The target is a DUF771 domain-containing protein from Lactococcus.

Target sequence: MEQQMLTAQVTLVIPEDKVLIDKVEYQELKKSHLVTIDSMQEFCSYAGWSPDTMTKILLKPSIRNSIDIERNEEGWAYYGLGQGNHWWFLAEQAMDFIKNDLKKYIGK

Starting binder: QLKSGEYIIKDKEKDKPLLVRLALFSKRSRDKFREVFGVSFEELVRVMIKFKEKEFAEKEKKKNQ

The two are predicted to dock like this:
Amino acid sequence: MEQQMLTAQVTLVIPEDKVLIDKVEYQELKKSHLVTIDSMQEFCSYAGWSPDTMTKILLKPSIRNSIDIERNEEGWAYYGLGQGNHWWFLAEQAMDFIKNDLKKYIGK
Amino acid sequence: QLKSGEYIIKDKEKDKPLLVRLALFSKRSRDKFREVFGVSFEELVRVMIKFKEKEFAEKEKKKNQ
Repeated sequence: MEQQMLTAQVTLVIPEDKVLIDKVEYQELKKSHLVTIDSMQEFCSYAGWSPDTMTKILLKPSIRNSIDIERNEEGWAYYGLGQGNHWWFLAEQAMDFIKNDLKKYIGK
Repeated sequence: QLKSGEYIIKDKEKDKPLLVRLALFSKRSRDKFREVFGVSFEELVRVMIKFKEKEFAEKEKKKNQ
């Protein structure tokens, strides 16, 4: 008897029969399983950094304003601050950040 | 061939939940979706957040079996 109206409200914006997906991206994602990164711990495991260090970096205002999905259309990180909230990340951009940008912040 | 840029989900597609997830969370597909359907940035972010909240809640239920 649980209501599923909340999910129905969300689907009003996204018609299921009209979703556009890049075929190459689809095939790659099916193989990798990695569409999102679902915790700070998991994100840090790919970076080789501690969660404390990574969190301090991501909380710097200049960084947060560029990557926070709630603040920037180019964002890719959901800031899971507060009790009961979960960090999660868009995997492609997060891995790109680890590969290309993270070293700029070593010791900073 | 790798040049095809679009894949429209058919009604009978058995991978539909994965494809909806890709449409919301993959940058290329998400950006195309916003352009085609005129969805605001704020509205899309709300959809993504609610989707993840549901996923986390379902994972918690399975862990507590």

Every structure and outcome here is computed, and none rests on a binding measurement.

## Mutant 1

Upon Lys16→Asn and Phe56→Arg in the binder, the complex is predicted to form far less readily. In the starting design, Lys16 in helix 1 rests against target Glu16, and Phe56 in helix 3 against target Asp38, His86 and Trp88. The mutant has no reliable placement, so neither swap can be singled out. The starting design remains the baseline.

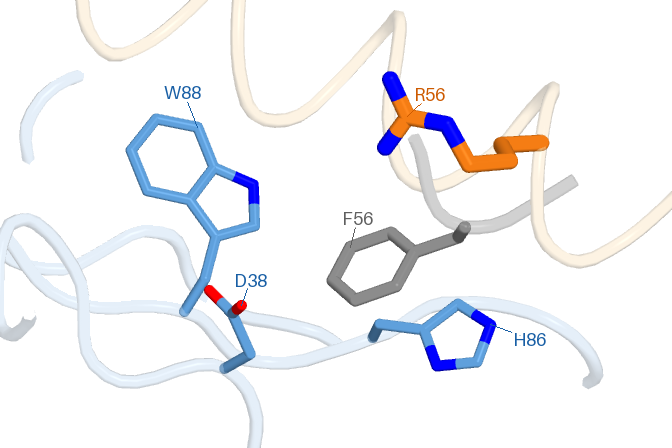
Phe56→Arg overlaid on the earlier pose near target Asp38, His86 and Trp88, with the old side chain gray, the new one orange and target residues blue. These views use one predicted model apiece and draw its polar contacts as dashes; only those that persist from model to model count as bonds in the text.

## Mutant 2

With Lys10→Val and Phe56→Arg, the binder is predicted to outperform the baseline by a wide margin. Lys10, in strand 1, had no stable partner. Val10 pairs backbone to backbone with target Val19 and packs against target Val19 and Ile21. Valine favors strands, which plausibly helps it join this hydrophobic stretch. Arg56 gives up the packing on target Asp38 and Trp88 but hydrogen-bonds to target His86.

The pose shifts: binder Asp11 gains a salt bridge to target Lys18, while binder Leu19 and Leu22 leave target Tyr26. Since Arg56 appears in both mutants so far, the difference between them lies in Asn16, Val10 or both. This mutant becomes the baseline.

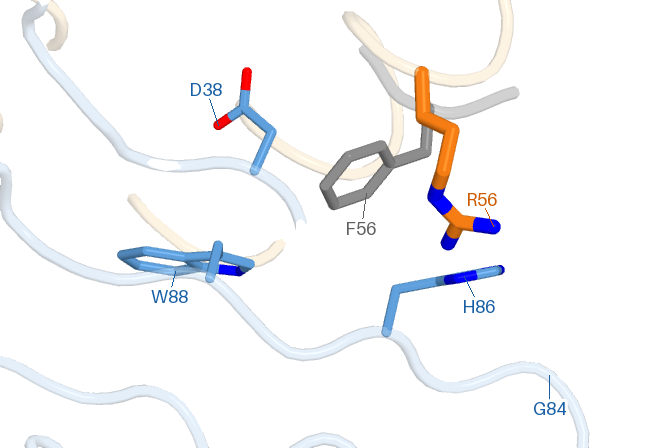
Phe56→Arg with target Asp38, Gly84, His86 and Trp88.

## Mutant 3

The swaps here are Arg21→Trp and Leu22→Asn, and predicted binding worsens sharply. Both helix 1 residues lay against target Leu29, and Leu22 also against target Ile21. No dependable pose emerges. A polar asparagine may suit this greasy patch poorly, or the tryptophan may crowd it. The baseline stays.

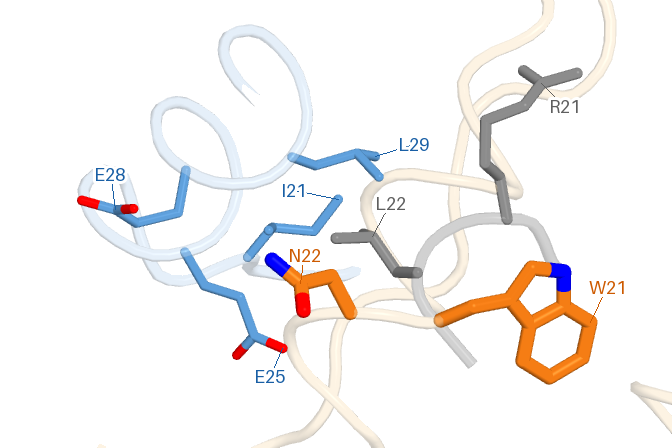
Leu22→Asn and Arg21→Trp overlaid on the earlier pose, with target Ile21, Glu25, Glu28 and Leu29.

## Mutant 4

The predicted consequence of Leu24→Arg and Phe41→Lys is greatly weakened binding. Leu24 in helix 1 sat against target Thr36, Trp88 and Leu90, and Phe41 in helix 3 against target Asn72 and Glu73. The model cannot place the mutant with confidence. Burying a charge beside target Trp88 and Leu90 is a likely cost, though losing the ring may also matter. Both swaps are dropped.

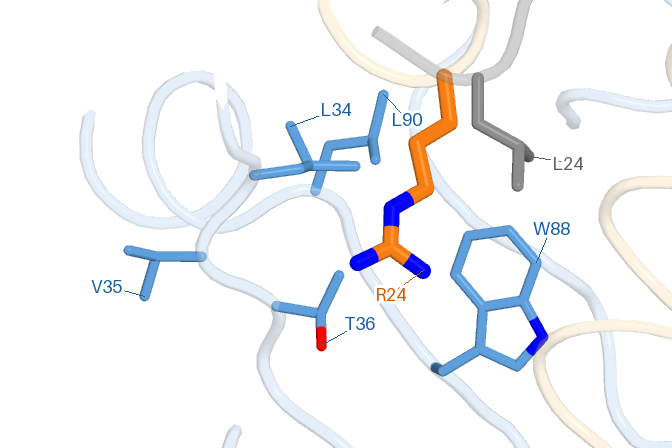
Leu24→Arg with target Leu34, Val35, Thr36, Trp88 and Leu90.

## Mutant 5

After Ser29→Gly and Phe41→Tyr, the binder is expected to show a clear gain in affinity. Tyr41 keeps the ring against target Asn72 and Glu73, extends to target Ile69, and hydrogen-bonds to the backbone of target Ile69 and Asn72. Exposed loop backbone is a natural partner for a tyrosine hydroxyl.

Gly29, in helix 2, forfeits the serine's hydrogen bond to target Glu25, although binder Arg28 now leans on that glutamate. The contacts point toward the tyrosine, but neither swap is tested alone. Both enter the baseline.

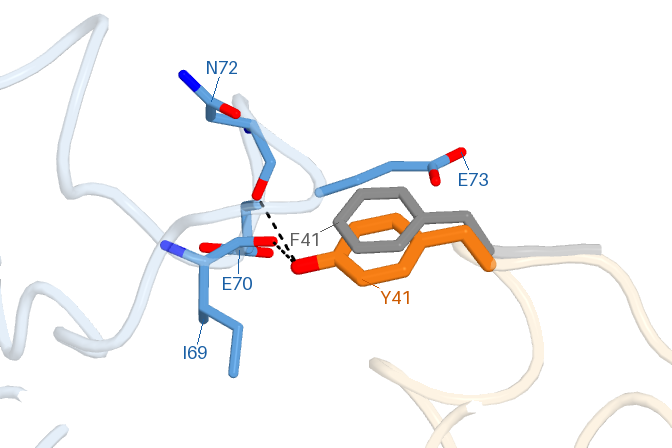
Phe41→Tyr with target Ile69, Glu70, Asn72 and Glu73.

## Mutant 6

Upon Lys12→Trp and Tyr41→Gln, the modelled complex forms much less readily. Trp12, in the loop after strand 1, keeps the backbone bond to target Asp17 but loses target Val19. Gln41 touches only target Glu73, giving up the tyrosine's hydrogen bonds and its packing on target Ile69 and Asn72. Glutamine probably lacks the reach and flat surface this loop favors, though Trp12 may share the cost. The baseline is unchanged.

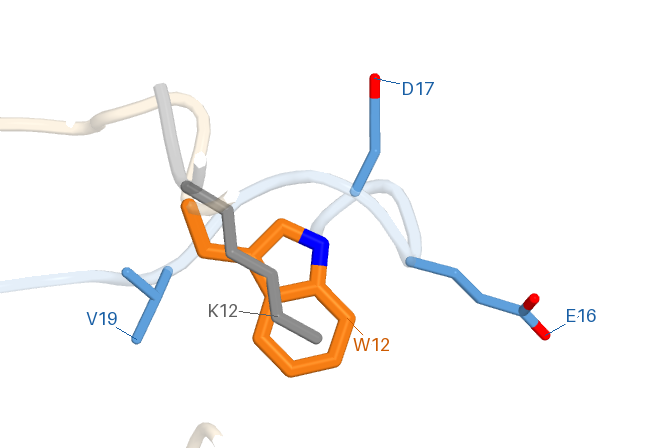
Lys12→Trp with target Glu16, Asp17 and Val19.

## Mutant 7

With Ile8→Glu and Leu19→Met, the binder roughly matches the baseline in predicted binding. Glu8, in strand 1, retains the backbone pairing with target Ile21 and the packing on target Ile21, Lys23 and Tyr26. Met19, in helix 1, covers target Ile21 as leucine did. Binder Tyr7 loses some packing at no evident net cost. Backbone bonds can survive a change of side chain, which may explain the tolerance. Neither swap is kept.

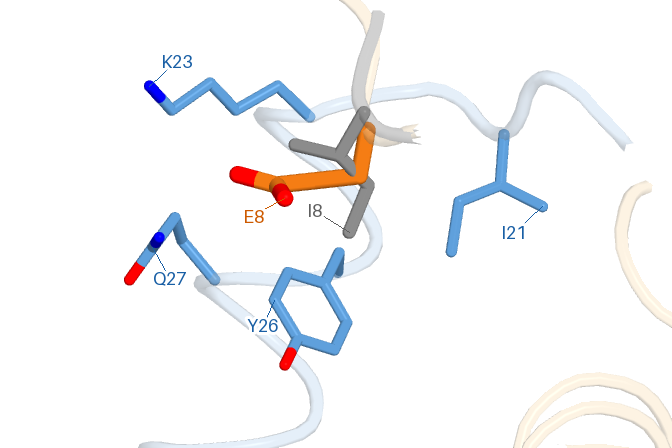
Ile8→Glu with target Ile21, Lys23, Tyr26 and Gln27.

## Mutant 8

Next come Leu2→Trp and Leu18→Met, and predicted binding holds. Near the binder's N-terminus, Trp2 trades target Leu20 for target Val24. Met18, in helix 1, stays on target Tyr26 and also reaches target Leu29. These look like even exchanges among hydrophobic contacts, and the baseline stands.

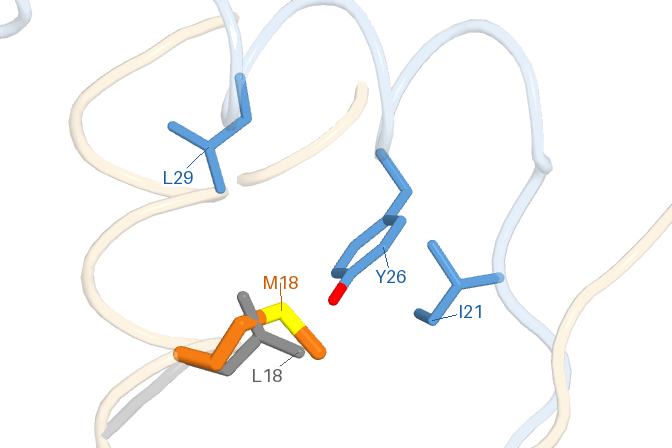
Leu18→Met with target Ile21, Tyr26 and Leu29.

## Mutant 9

The computed consequence of Ile8→Glu and Leu24→Trp is preserved binding. Glu8 again keeps its backbone bond to target Ile21, this time without packing on it. Trp24 holds target Thr36, Trp88 and Leu90 and adds target Val35, so this patch seems to have room for a larger hydrophobe. Elsewhere, gains and losses appear to cancel: binder Lys12 bonds to the backbone of target Glu16, while binder Met48 leaves target Ile69. The swaps are not carried forward.

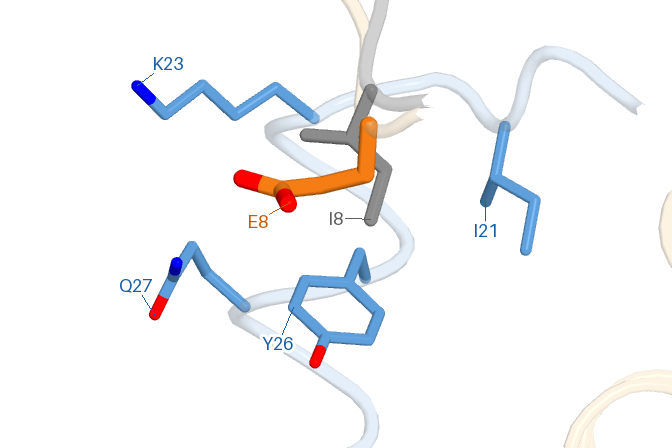
Ile8→Glu with target Ile21, Lys23, Tyr26 and Gln27.

## Mutant 10

After Ser26→Asn and Arg28→Lys, the binder's expected affinity is about level with the baseline. Asn26, in the loop before helix 2, hydrogen-bonds to target Glu25 as serine did. Lys28 stays against target Glu25 and adds a salt bridge to target Asp22. Both preserve the chemistry facing this acidic patch, and the added bridge may be too solvent-exposed to count for much. The baseline is retained.

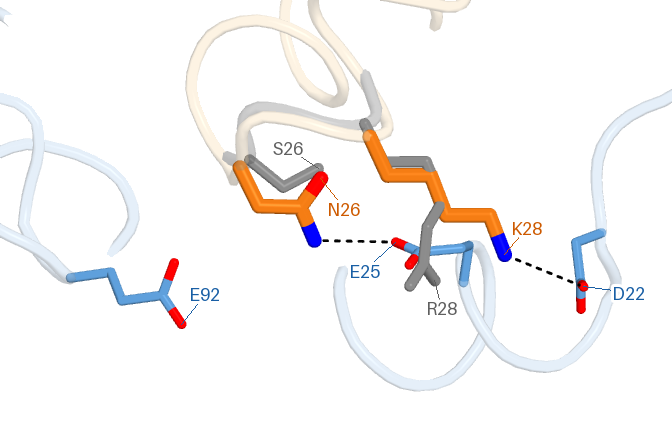
Arg28→Lys and Ser26→Asn with target Asp22, Glu25 and Glu92.

## Mutant 11

Upon Val10→Met and Lys52→Gly, the complex is computed to form far less readily. Val10 paired with target Val19 and packed on target Ile21. Lys52, in helix 3, hydrogen-bonded to target Thr36, lay along target Trp88 and formed a salt bridge with target Asp38. The mutant finds no trustworthy pose. Glycine can replace none of the lysine's roles and tends to loosen helices, while methionine may support the strand less well than valine. Both swaps are discarded.

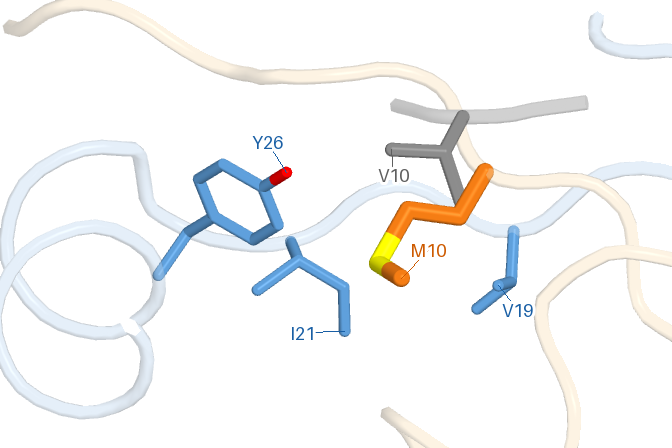
Val10→Met with target Val19, Ile21 and Tyr26.

## Mutant 12

With Tyr41→Val and Arg56→Glu, the binder is predicted to fall far short of the baseline. Its placement is too uncertain to give new contacts. Valine is probably too short to stand in for tyrosine at target Ile69, Asn72 and Glu73. Arg56 had bonded to the backbone of target Asp38 and rested on target His86, and glutamate would bring like charge near that aspartate. Either could be responsible, and the baseline stays.

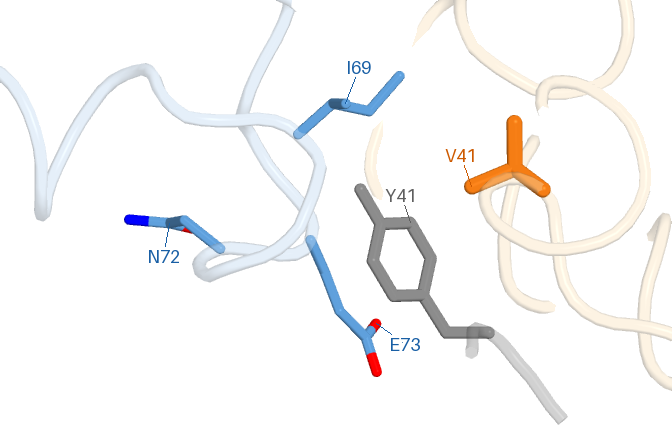
Tyr41→Val overlaid on the earlier pose, with target Ile69, Asn72 and Glu73.

## Mutant 13

This mutant carries Glu6→Tyr and Val10→Glu, and modelled binding worsens greatly. Glu6, just before strand 1, held target Lys23 through both backbone pairing and a salt bridge. No convincing pose remains. Tyrosine cannot make that bridge, and Glu10 would put a charge beside target Val19 and Ile21, so the strand pairing may suffer at both sites. Neither swap is adopted.

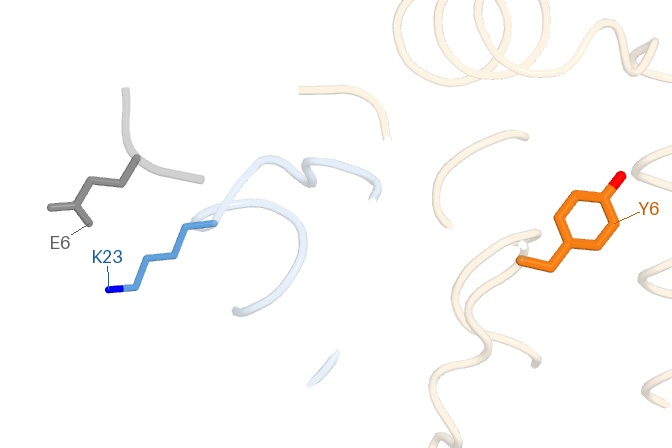
Glu6→Tyr overlaid on the earlier pose, with target Lys23.

## Mutant 14

The expected consequence of Tyr41→Arg and Ile49→Gly is plainly weakened binding. Arg41 bonds to the backbone of target Ile69 and Glu70 and forms a salt bridge with target Glu73, but no longer packs on target Ile69 or Asn72. Gly49, in helix 3, only grazes target Tyr78, where isoleucine had packed. Binder Leu24 also loses target Leu90, and binder Arg30 loses target Gln93. The new polar contacts apparently fail to repay these losses, and the baseline stands.

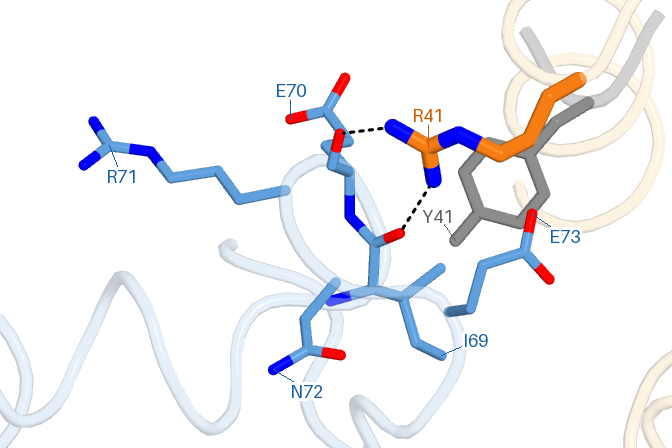
Tyr41→Arg with target Ile69, Glu70, Arg71, Asn72 and Glu73.

## Mutant 15

After Leu24→Gln and Arg28→Ile, the binder is expected to show a large loss in affinity. The model gives no reliable pose. Gln24 would set a polar group against target Trp88 and Leu90, and Ile28 removes a positive charge beside target Glu25. Together with the arginine and tryptophan variants, this suggests that binder position 24 should be hydrophobic, though each came with a second swap. The baseline is kept.

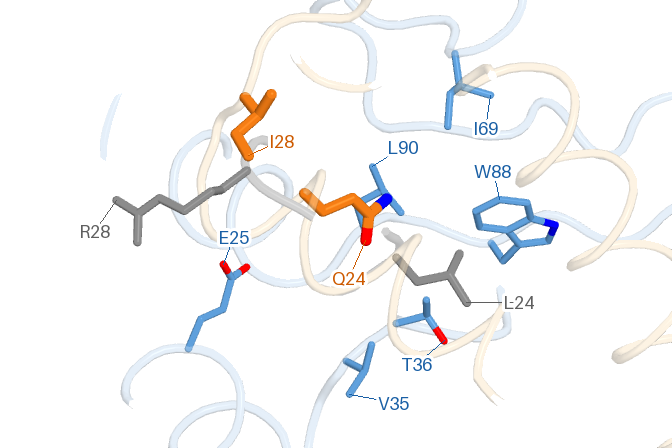
Leu24→Gln and Arg28→Ile overlaid on the earlier pose, with target Glu25, Val35, Thr36, Ile69, Trp88 and Leu90.

## Mutant 16

Upon Leu18→Gly and Arg34→Lys, the complex is predicted to form much less readily. Leu18 packed on target Tyr26, and Arg34, in helix 2, formed a salt bridge with target Glu73. The mutant cannot be placed dependably. Lysine keeps the charge, so the likelier cause is glycine, which removes the packing and may destabilize helix 1. Neither swap is kept.

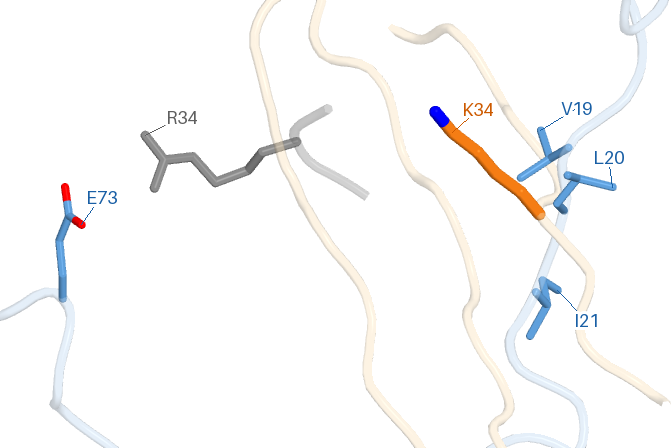
Arg34→Lys with target Val19, Leu20, Ile21 and Glu73.

## What the predictions favor

The best design is mutant 5, which carries Lys10→Val, Ser29→Gly, Phe41→Tyr and Phe56→Arg. It is predicted to bind far better than the start, with a confidently modelled interface.

Final binder: QLKSGEYIIVDKEKDKPLLVRLALFSKRGRDKFREVFGVSYEELVRVMIKFKEKERAEKEKKKNQ

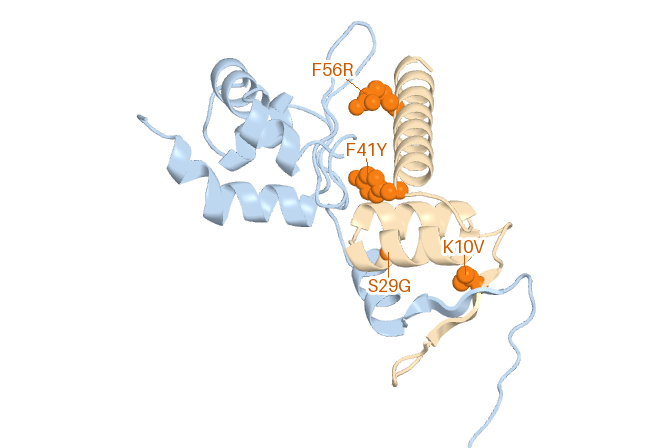
The final complex, with the target pale blue, the binder pale orange and side chains that differ from the start as orange spheres.

All swaps came in pairs, so preferences at single positions are inferences. The predictions favor a binder strand paired with the target from Asp17 to Lys23, with valine at binder position 10 and glutamate at position 6 facing target Lys23. In helix 1, they favor hydrophobic side chains: position 18 on target Tyr26, 19 and 22 on target Ile21, and leucine or tryptophan at 24 on target Trp88 and Leu90.

In helix 3, they favor tyrosine at binder position 41, both packing on and hydrogen-bonding to the target loop from Ile69 to Glu73, and a hydrophobe at 49 against target Tyr78. The target's acidic residues suit basic partners, with binder Arg28 near Glu25, Arg34 at Glu73, and Lys52 and Arg56 around Asp38.

Binder positions 2, 8, 19 and 26 tolerate the changes tried, without predicted gain. The models argue against polar or charged residues on the hydrophobic patches, glycine in place of a packed helical side chain, a negative charge near target Asp38, and giving up the aromatic ring at binder position 41.